Mutating an antibody Fv against a bacterial HMA domain-containing protein

The surface this antibody Fv covers on its target, a bacterial HMA domain-containing protein, consists of one face of a helix, the loop leading into it, and a neighbouring strand with the loop that follows. Nothing here is measured: every structure and every effect on binding is a computed prediction.

Target sequence: MTTSSTTFSVSGMSCAHCVSAVTRAVQQVDAGANVQVDLDKQTVAVTSGASTDAVKAAIEQAGYPVKSSG

Starting Fv: VH: QVQLVQSGAEVRKPGASVTVSCKTSGYTSADTYIVWVRQAPGQGLEWMGVIALNIDFTYFAQKFKGRVTLTRDTSTSTVFMELSSLRSDDTAIYYCARQDIYQDGGRETSGIFFWGQGTLVTVSS VL: DIVMTQSPLSLPVTPGEAASISCRSSQSLLPLGRNIFFDWYLQKPGQSPQLLIYLIPGKNTGVPHRFSGSGSGTEFTLKISRVEAEDVGVYYCMQSGFRYTFGQGTKVEIK

Numbering runs sequentially along each chain, with no antibody numbering scheme. Binder residues are marked heavy-chain or light-chain. Each candidate is built on the best design so far, called the reference, and compared with it. The starting Fv is the first reference.

Heavy-chain Y33F/I101F with light-chain G97N is predicted to leave affinity about where it is. Heavy-chain Y33, in CDR-H1, lies against target A16 and V19 and hydrogen bonds to the backbone of target S20. Phenylalanine keeps the packing but cannot make that bond. In CDR-H3, heavy-chain F101 adds target A16 to its contacts with H17 and S20, while light-chain N97 keeps a backbone hydrogen bond to target S14. Heavy-chain S110 and light-chain S96 lose their hydrogen bonds to target H17. Gains and losses may cancel, and the reference stays.

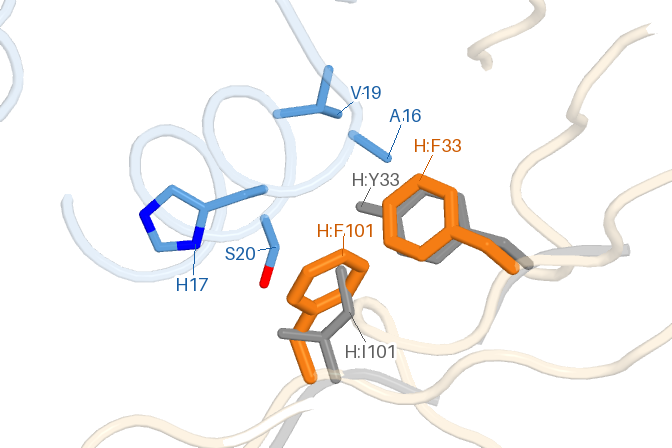
Heavy-chain Y33F/I101F beside target A16, H17, V19 and S20, with old side chains gray, new ones orange and target residues blue. Here and below, any dashes link polar atoms that lie close in one sampled model; the text counts only contacts that most of the models share.

Between the reference and the heavy-chain Q103E candidate, neither is predicted to be the better binder. This CDR-H3 glutamine only grazes target R24, whereas glutamate forms a salt bridge with it. Surface ion pairs often gain little over the hydration they give up, which could be the case here. The mutation is not kept.

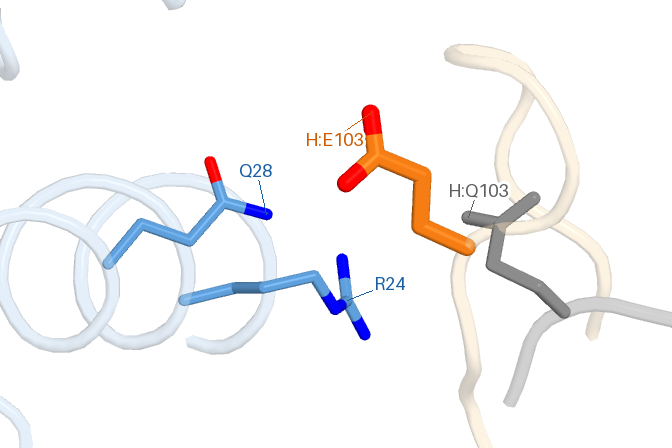
Heavy-chain Q103E with target R24 and Q28.

Heavy-chain F57Y is expected to leave the Fv binding less tightly. The CDR-H2 phenylalanine sits on a hydrophobic patch of target V19, V37 and L39, and tyrosine retains only V19. Heavy-chain Y33 and Y59 gain hydrogen bonds, but heavy-chain D56 stops packing against target Q36 and light-chain S96 loses its bond to target H17. A hydroxyl seems poorly suited to this greasy patch, so phenylalanine stays.

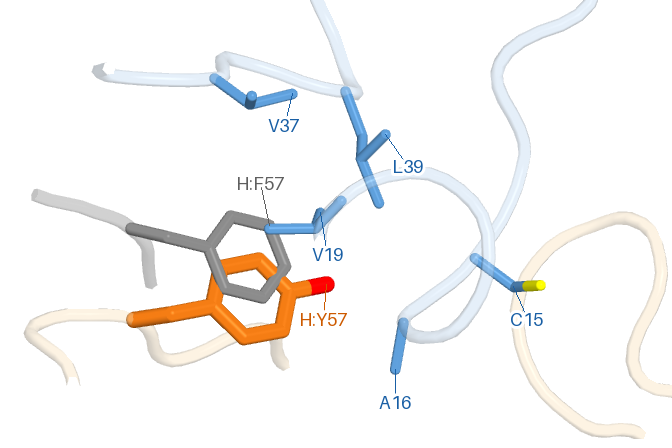
Heavy-chain F57Y with target C15, A16, V19, V37 and L39.

The predicted outcome of heavy-chain S110E is essentially no change in binding. The CDR-H3 serine hydrogen bonds to target H17, while glutamate simply rests against it. Light-chain S96 also loses its bond to that histidine, and heavy-chain Y33 gains one to target S20. The serine's hydrogen bond therefore looks dispensable, but the reference is unchanged.

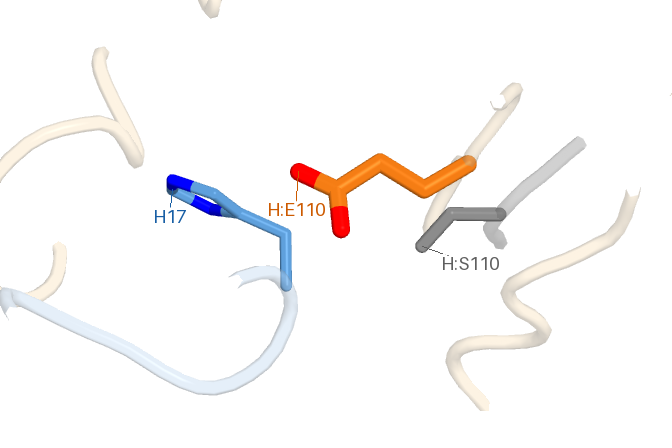
Heavy-chain S110E with target H17.

If light-chain Y100F is applied, predicted binding drops sharply. This CDR-L3 tyrosine only brushes target A16, yet without its hydroxyl the Fv cannot be placed reliably on the target. So slight a contact does not explain the loss. The hydroxyl might support the binder's own loops, though that is conjecture. Tyrosine is retained.

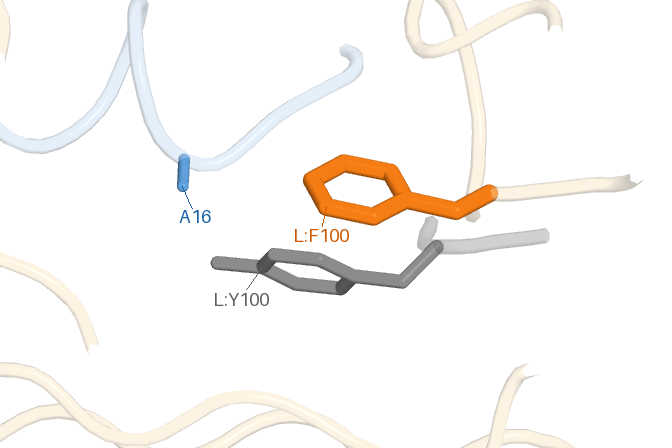
Light-chain Y100F with target A16.

The heavy-chain Y59I mutation compromises predicted affinity. Both side chains at this CDR-H2 position lean on target L39, so the contacts offer no clear explanation. A broad aromatic ring may cover the leucine better than a short, branched side chain can. The candidate is dropped.

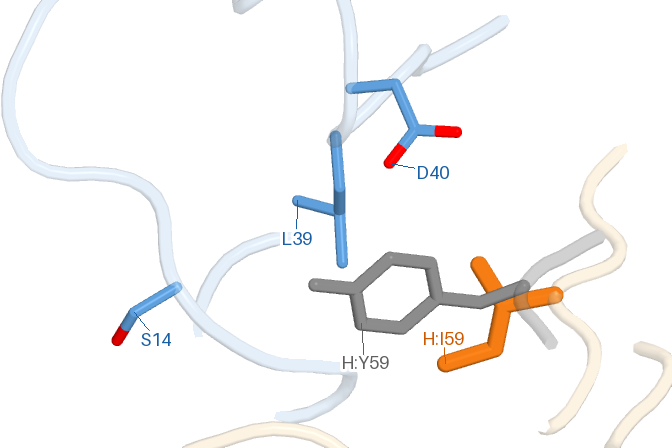
Heavy-chain Y59I with target S14, L39 and D40.

Of the reference and the heavy-chain Y33R candidate, the better predicted binder is the reference, by a wide margin. Tyrosine covers target A16 and V19 and bonds to the backbone of target S20, while arginine yields no trustworthy model of the complex. Since phenylalanine is tolerated here alongside other mutations, the likely problem is replacing a flat ring with a flexible, charged group on a largely nonpolar stretch of helix.

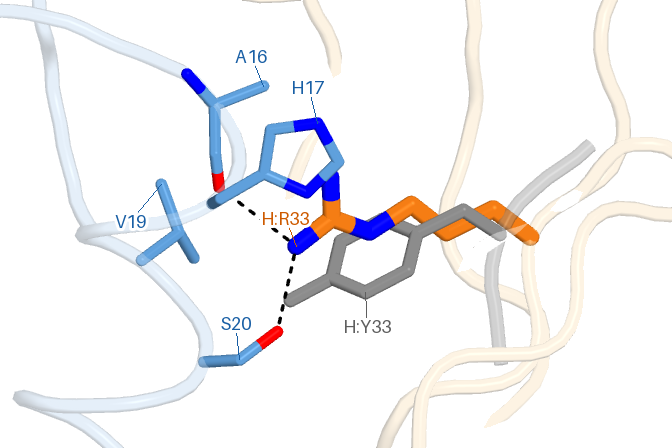
Heavy-chain Y33R with target A16, H17, V19 and S20.

Heavy-chain T109Y is expected to leave the Fv binding about as tightly as before. Neither threonine nor tyrosine makes a lasting contact with the target from this CDR-H3 position. The extra bulk apparently has nothing to engage, and it is not carried forward.

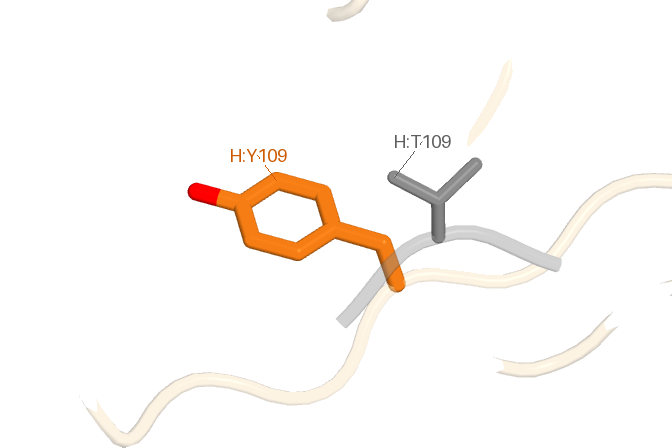
Heavy-chain T109Y, with no target residue near enough to draw.

For heavy-chain F57H with light-chain G97Y/F98W, the computed outcome is a large loss of binding. In the reference, heavy-chain F57 covers the hydrophobic patch, and light-chain G97 and F98 in CDR-L3 meet target S14. The candidate has no dependable bound structure to compare. A polar ring on the patch or crowding at the target loop could each be responsible, and the combination cannot separate them. All three mutations are discarded.

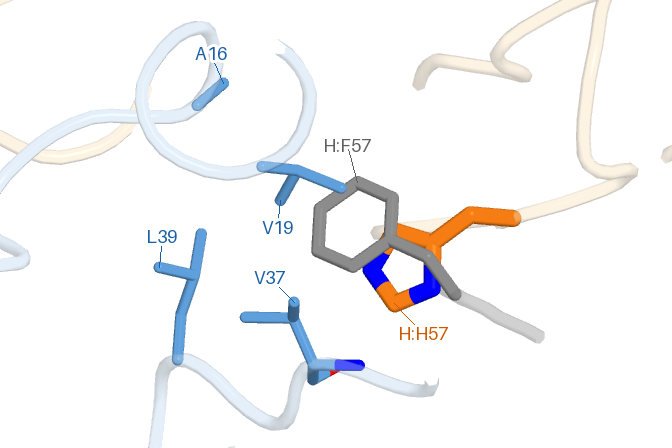
Heavy-chain F57H with target A16, V19, V37 and L39.

If heavy-chain S110G is applied, predicted binding goes up. Glycine gives up the hydrogen bond to target H17 and hardly reaches that residue. The gains appear elsewhere: heavy-chain D31 packs against target R24, heavy-chain Y33 adds a hydrogen bond to target S20, and heavy-chain Y102 settles against the same serine. Glutamate also removes the histidine bond without any benefit, so glycine's small size or backbone freedom probably helps the loops seat on the helix. This candidate becomes the reference.

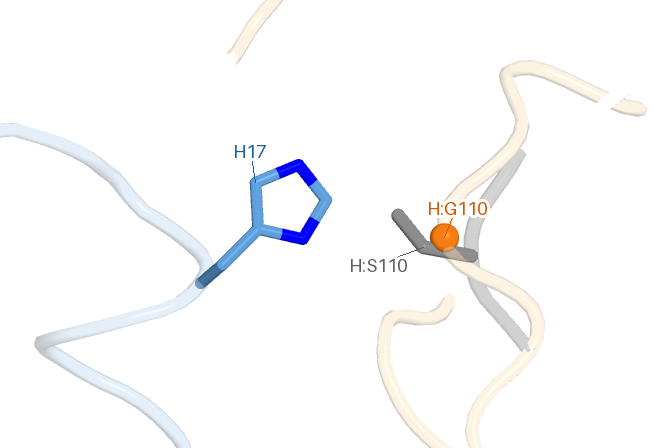
Heavy-chain S110G with target H17.

Heavy-chain D56P/E108I with light-chain R99G boosts predicted affinity. In CDR-H2, proline stays against target Q36 without the aspartate's hydrogen bond. In CDR-H3, isoleucine packs against target H17 and A21, where glutamate only skims H17. In CDR-L3, the arginine is marginally in touch with target S14 and D40 in this reference, and glycine instead forms a backbone-to-backbone hydrogen bond with S14.

Heavy-chain Y33 also gains a bond to the backbone of target A16, and heavy-chain Y59 reaches target D40, while heavy-chain D31 and Y102 lose packing on the helix. Nonpolar cover for the helix and a closer approach to the loop are both plausible benefits, but no single mutation can take the credit. All three enter the reference.

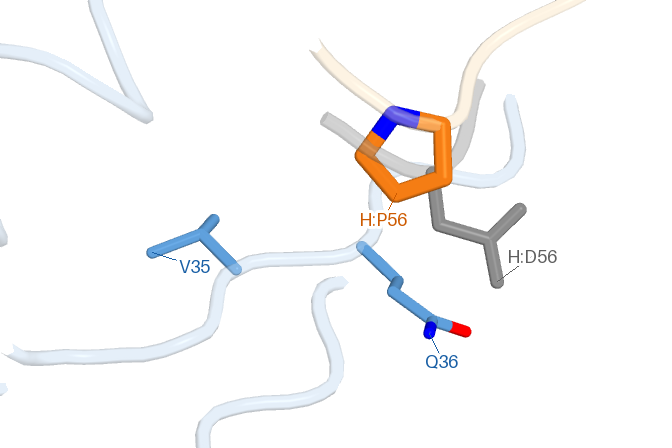
Heavy-chain D56P with target V35 and Q36.

Between the reference and the light-chain F37T/S96R candidate, the predictions favor the reference. Light-chain F37, in CDR-L1, packs against target H17, which the smaller threonine scarcely reaches. Light-chain S96 has only glancing contacts with target C15 and H17, and arginine keeps just the one with C15. Losing the ring beside the histidine is a reasonable suspect, although the bulky new charge may also matter. Neither mutation is kept.

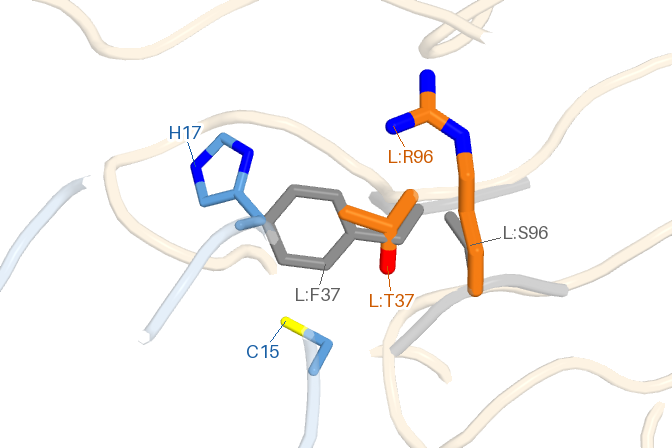
Light-chain F37T/S96R with target C15 and H17.

Heavy-chain P56D with light-chain F98H/G99R is expected to leave the Fv binding less tightly. The two reversions restore a hydrogen bond to target Q36 and a salt bridge to target D40, and histidine sits against target S14 as phenylalanine does. However, the backbone-to-backbone bond to S14 disappears, heavy-chain Y33 loses its bonds to the backbone of target A16 and S20, and heavy-chain Y59 leaves D40. The recovered side-chain pairings seem a poor trade for that fit, and the reference stands.

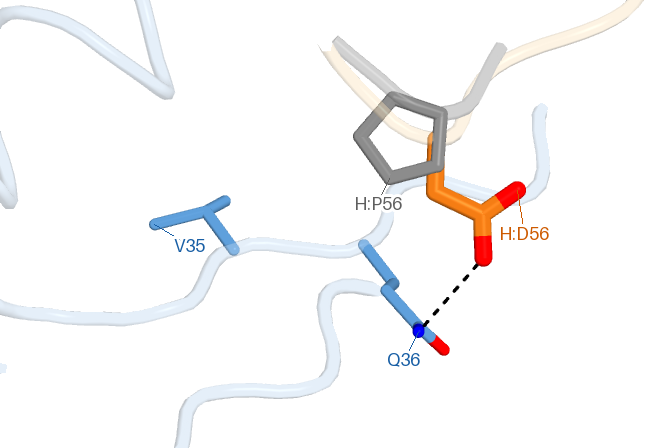
Heavy-chain P56D with target V35 and Q36.

The predicted outcome of heavy-chain Q103L with light-chain F98H is an improvement in binding. Where glutamine only grazes target R24, leucine lies along the helix over S20, A21 and R24. Light-chain H98 keeps the contact with target S14. Heavy-chain Q99 gains a hydrogen bond to target H17, and heavy-chain I108 lets go of target A21. Given that glutamate brings no gain at heavy-chain position 103, nonpolar packing may suit this site better than charge pairing, though the histidine could contribute too. Both mutations join the reference.

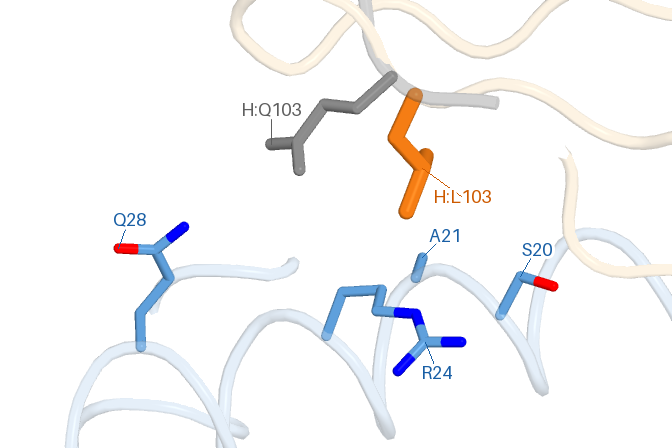
Heavy-chain Q103L with target S20, A21, R24 and Q28.

If light-chain L32Y is applied, predicted binding stays flat. The CDR-L1 leucine has no persistent target contact, while tyrosine packs against target Y64 and hydrogen bonds to it. The new contacts do not explain the lack of gain, though at the rim of the interface they may only repay the cost of ordering the side chain. Leucine stays.

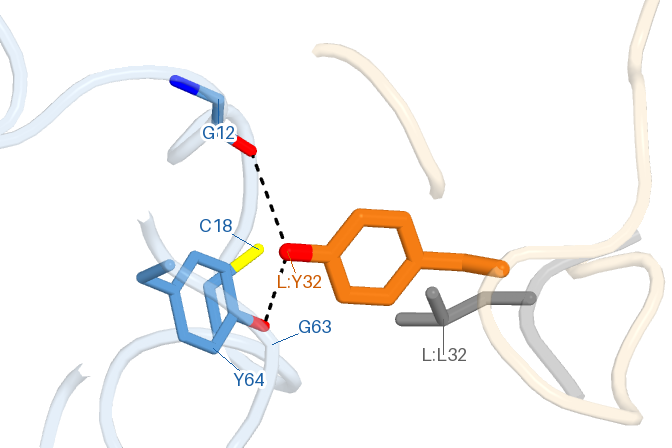
Light-chain L32Y with target G12, C18, G63 and Y64.

The best design overall carries heavy-chain D56P/Q103L/E108I/S110G and light-chain F98H/R99G. It is predicted to bind far better than the starting Fv, and its interface is modelled with confidence.

Final Fv: VH: QVQLVQSGAEVRKPGASVTVSCKTSGYTSADTYIVWVRQAPGQGLEWMGVIALNIPFTYFAQKFKGRVTLTRDTSTSTVFMELSSLRSDDTAIYYCARQDIYLDGGRITGGIFFWGQGTLVTVSS VL: DIVMTQSPLSLPVTPGEAASISCRSSQSLLPLGRNIFFDWYLQKPGQSPQLLIYLIPGKNTGVPHRFSGSGSGTEFTLKISRVEAEDVGVYYCMQSGHGYTFGQGTKVEIK

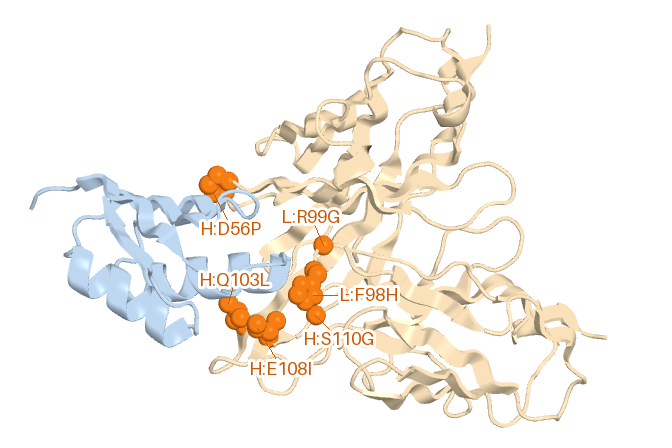
The whole final complex, with the target pale blue, the binder pale orange and side chains that differ from the start as orange spheres.

Against this target, the predictions favor an aromatic core: heavy-chain Y33 on the helix at target A16 and S20, heavy-chain F57 over target A16, V19 and L39, and heavy-chain Y59 beside target L39 and D40. Target H17 is surrounded by light-chain F37 and heavy-chain I101 and I108, with a hydrogen bond from heavy-chain Q99. Aliphatic side chains cover the helix further along, heavy-chain L103 at target S20, A21 and R24 and heavy-chain I55 at target T23. Salt bridges remain from heavy-chain D31 to target R24 and from heavy-chain K65 to target D40.

The predictions also favor glycine at heavy-chain position 110. Light-chain G99 and H98 at target S14, heavy-chain P56 at target Q36, and heavy-chain L103 and I108 are supported only in combinations. The changes to avoid are arginine at heavy-chain position 33, a more polar ring at heavy-chain 57, isoleucine at heavy-chain 59, loss of the light-chain Y100 hydroxyl, and probably loss of the light-chain F37 ring. An extra salt bridge or hydrogen bond at the edge of the interface is not, by itself, enough to raise predicted affinity.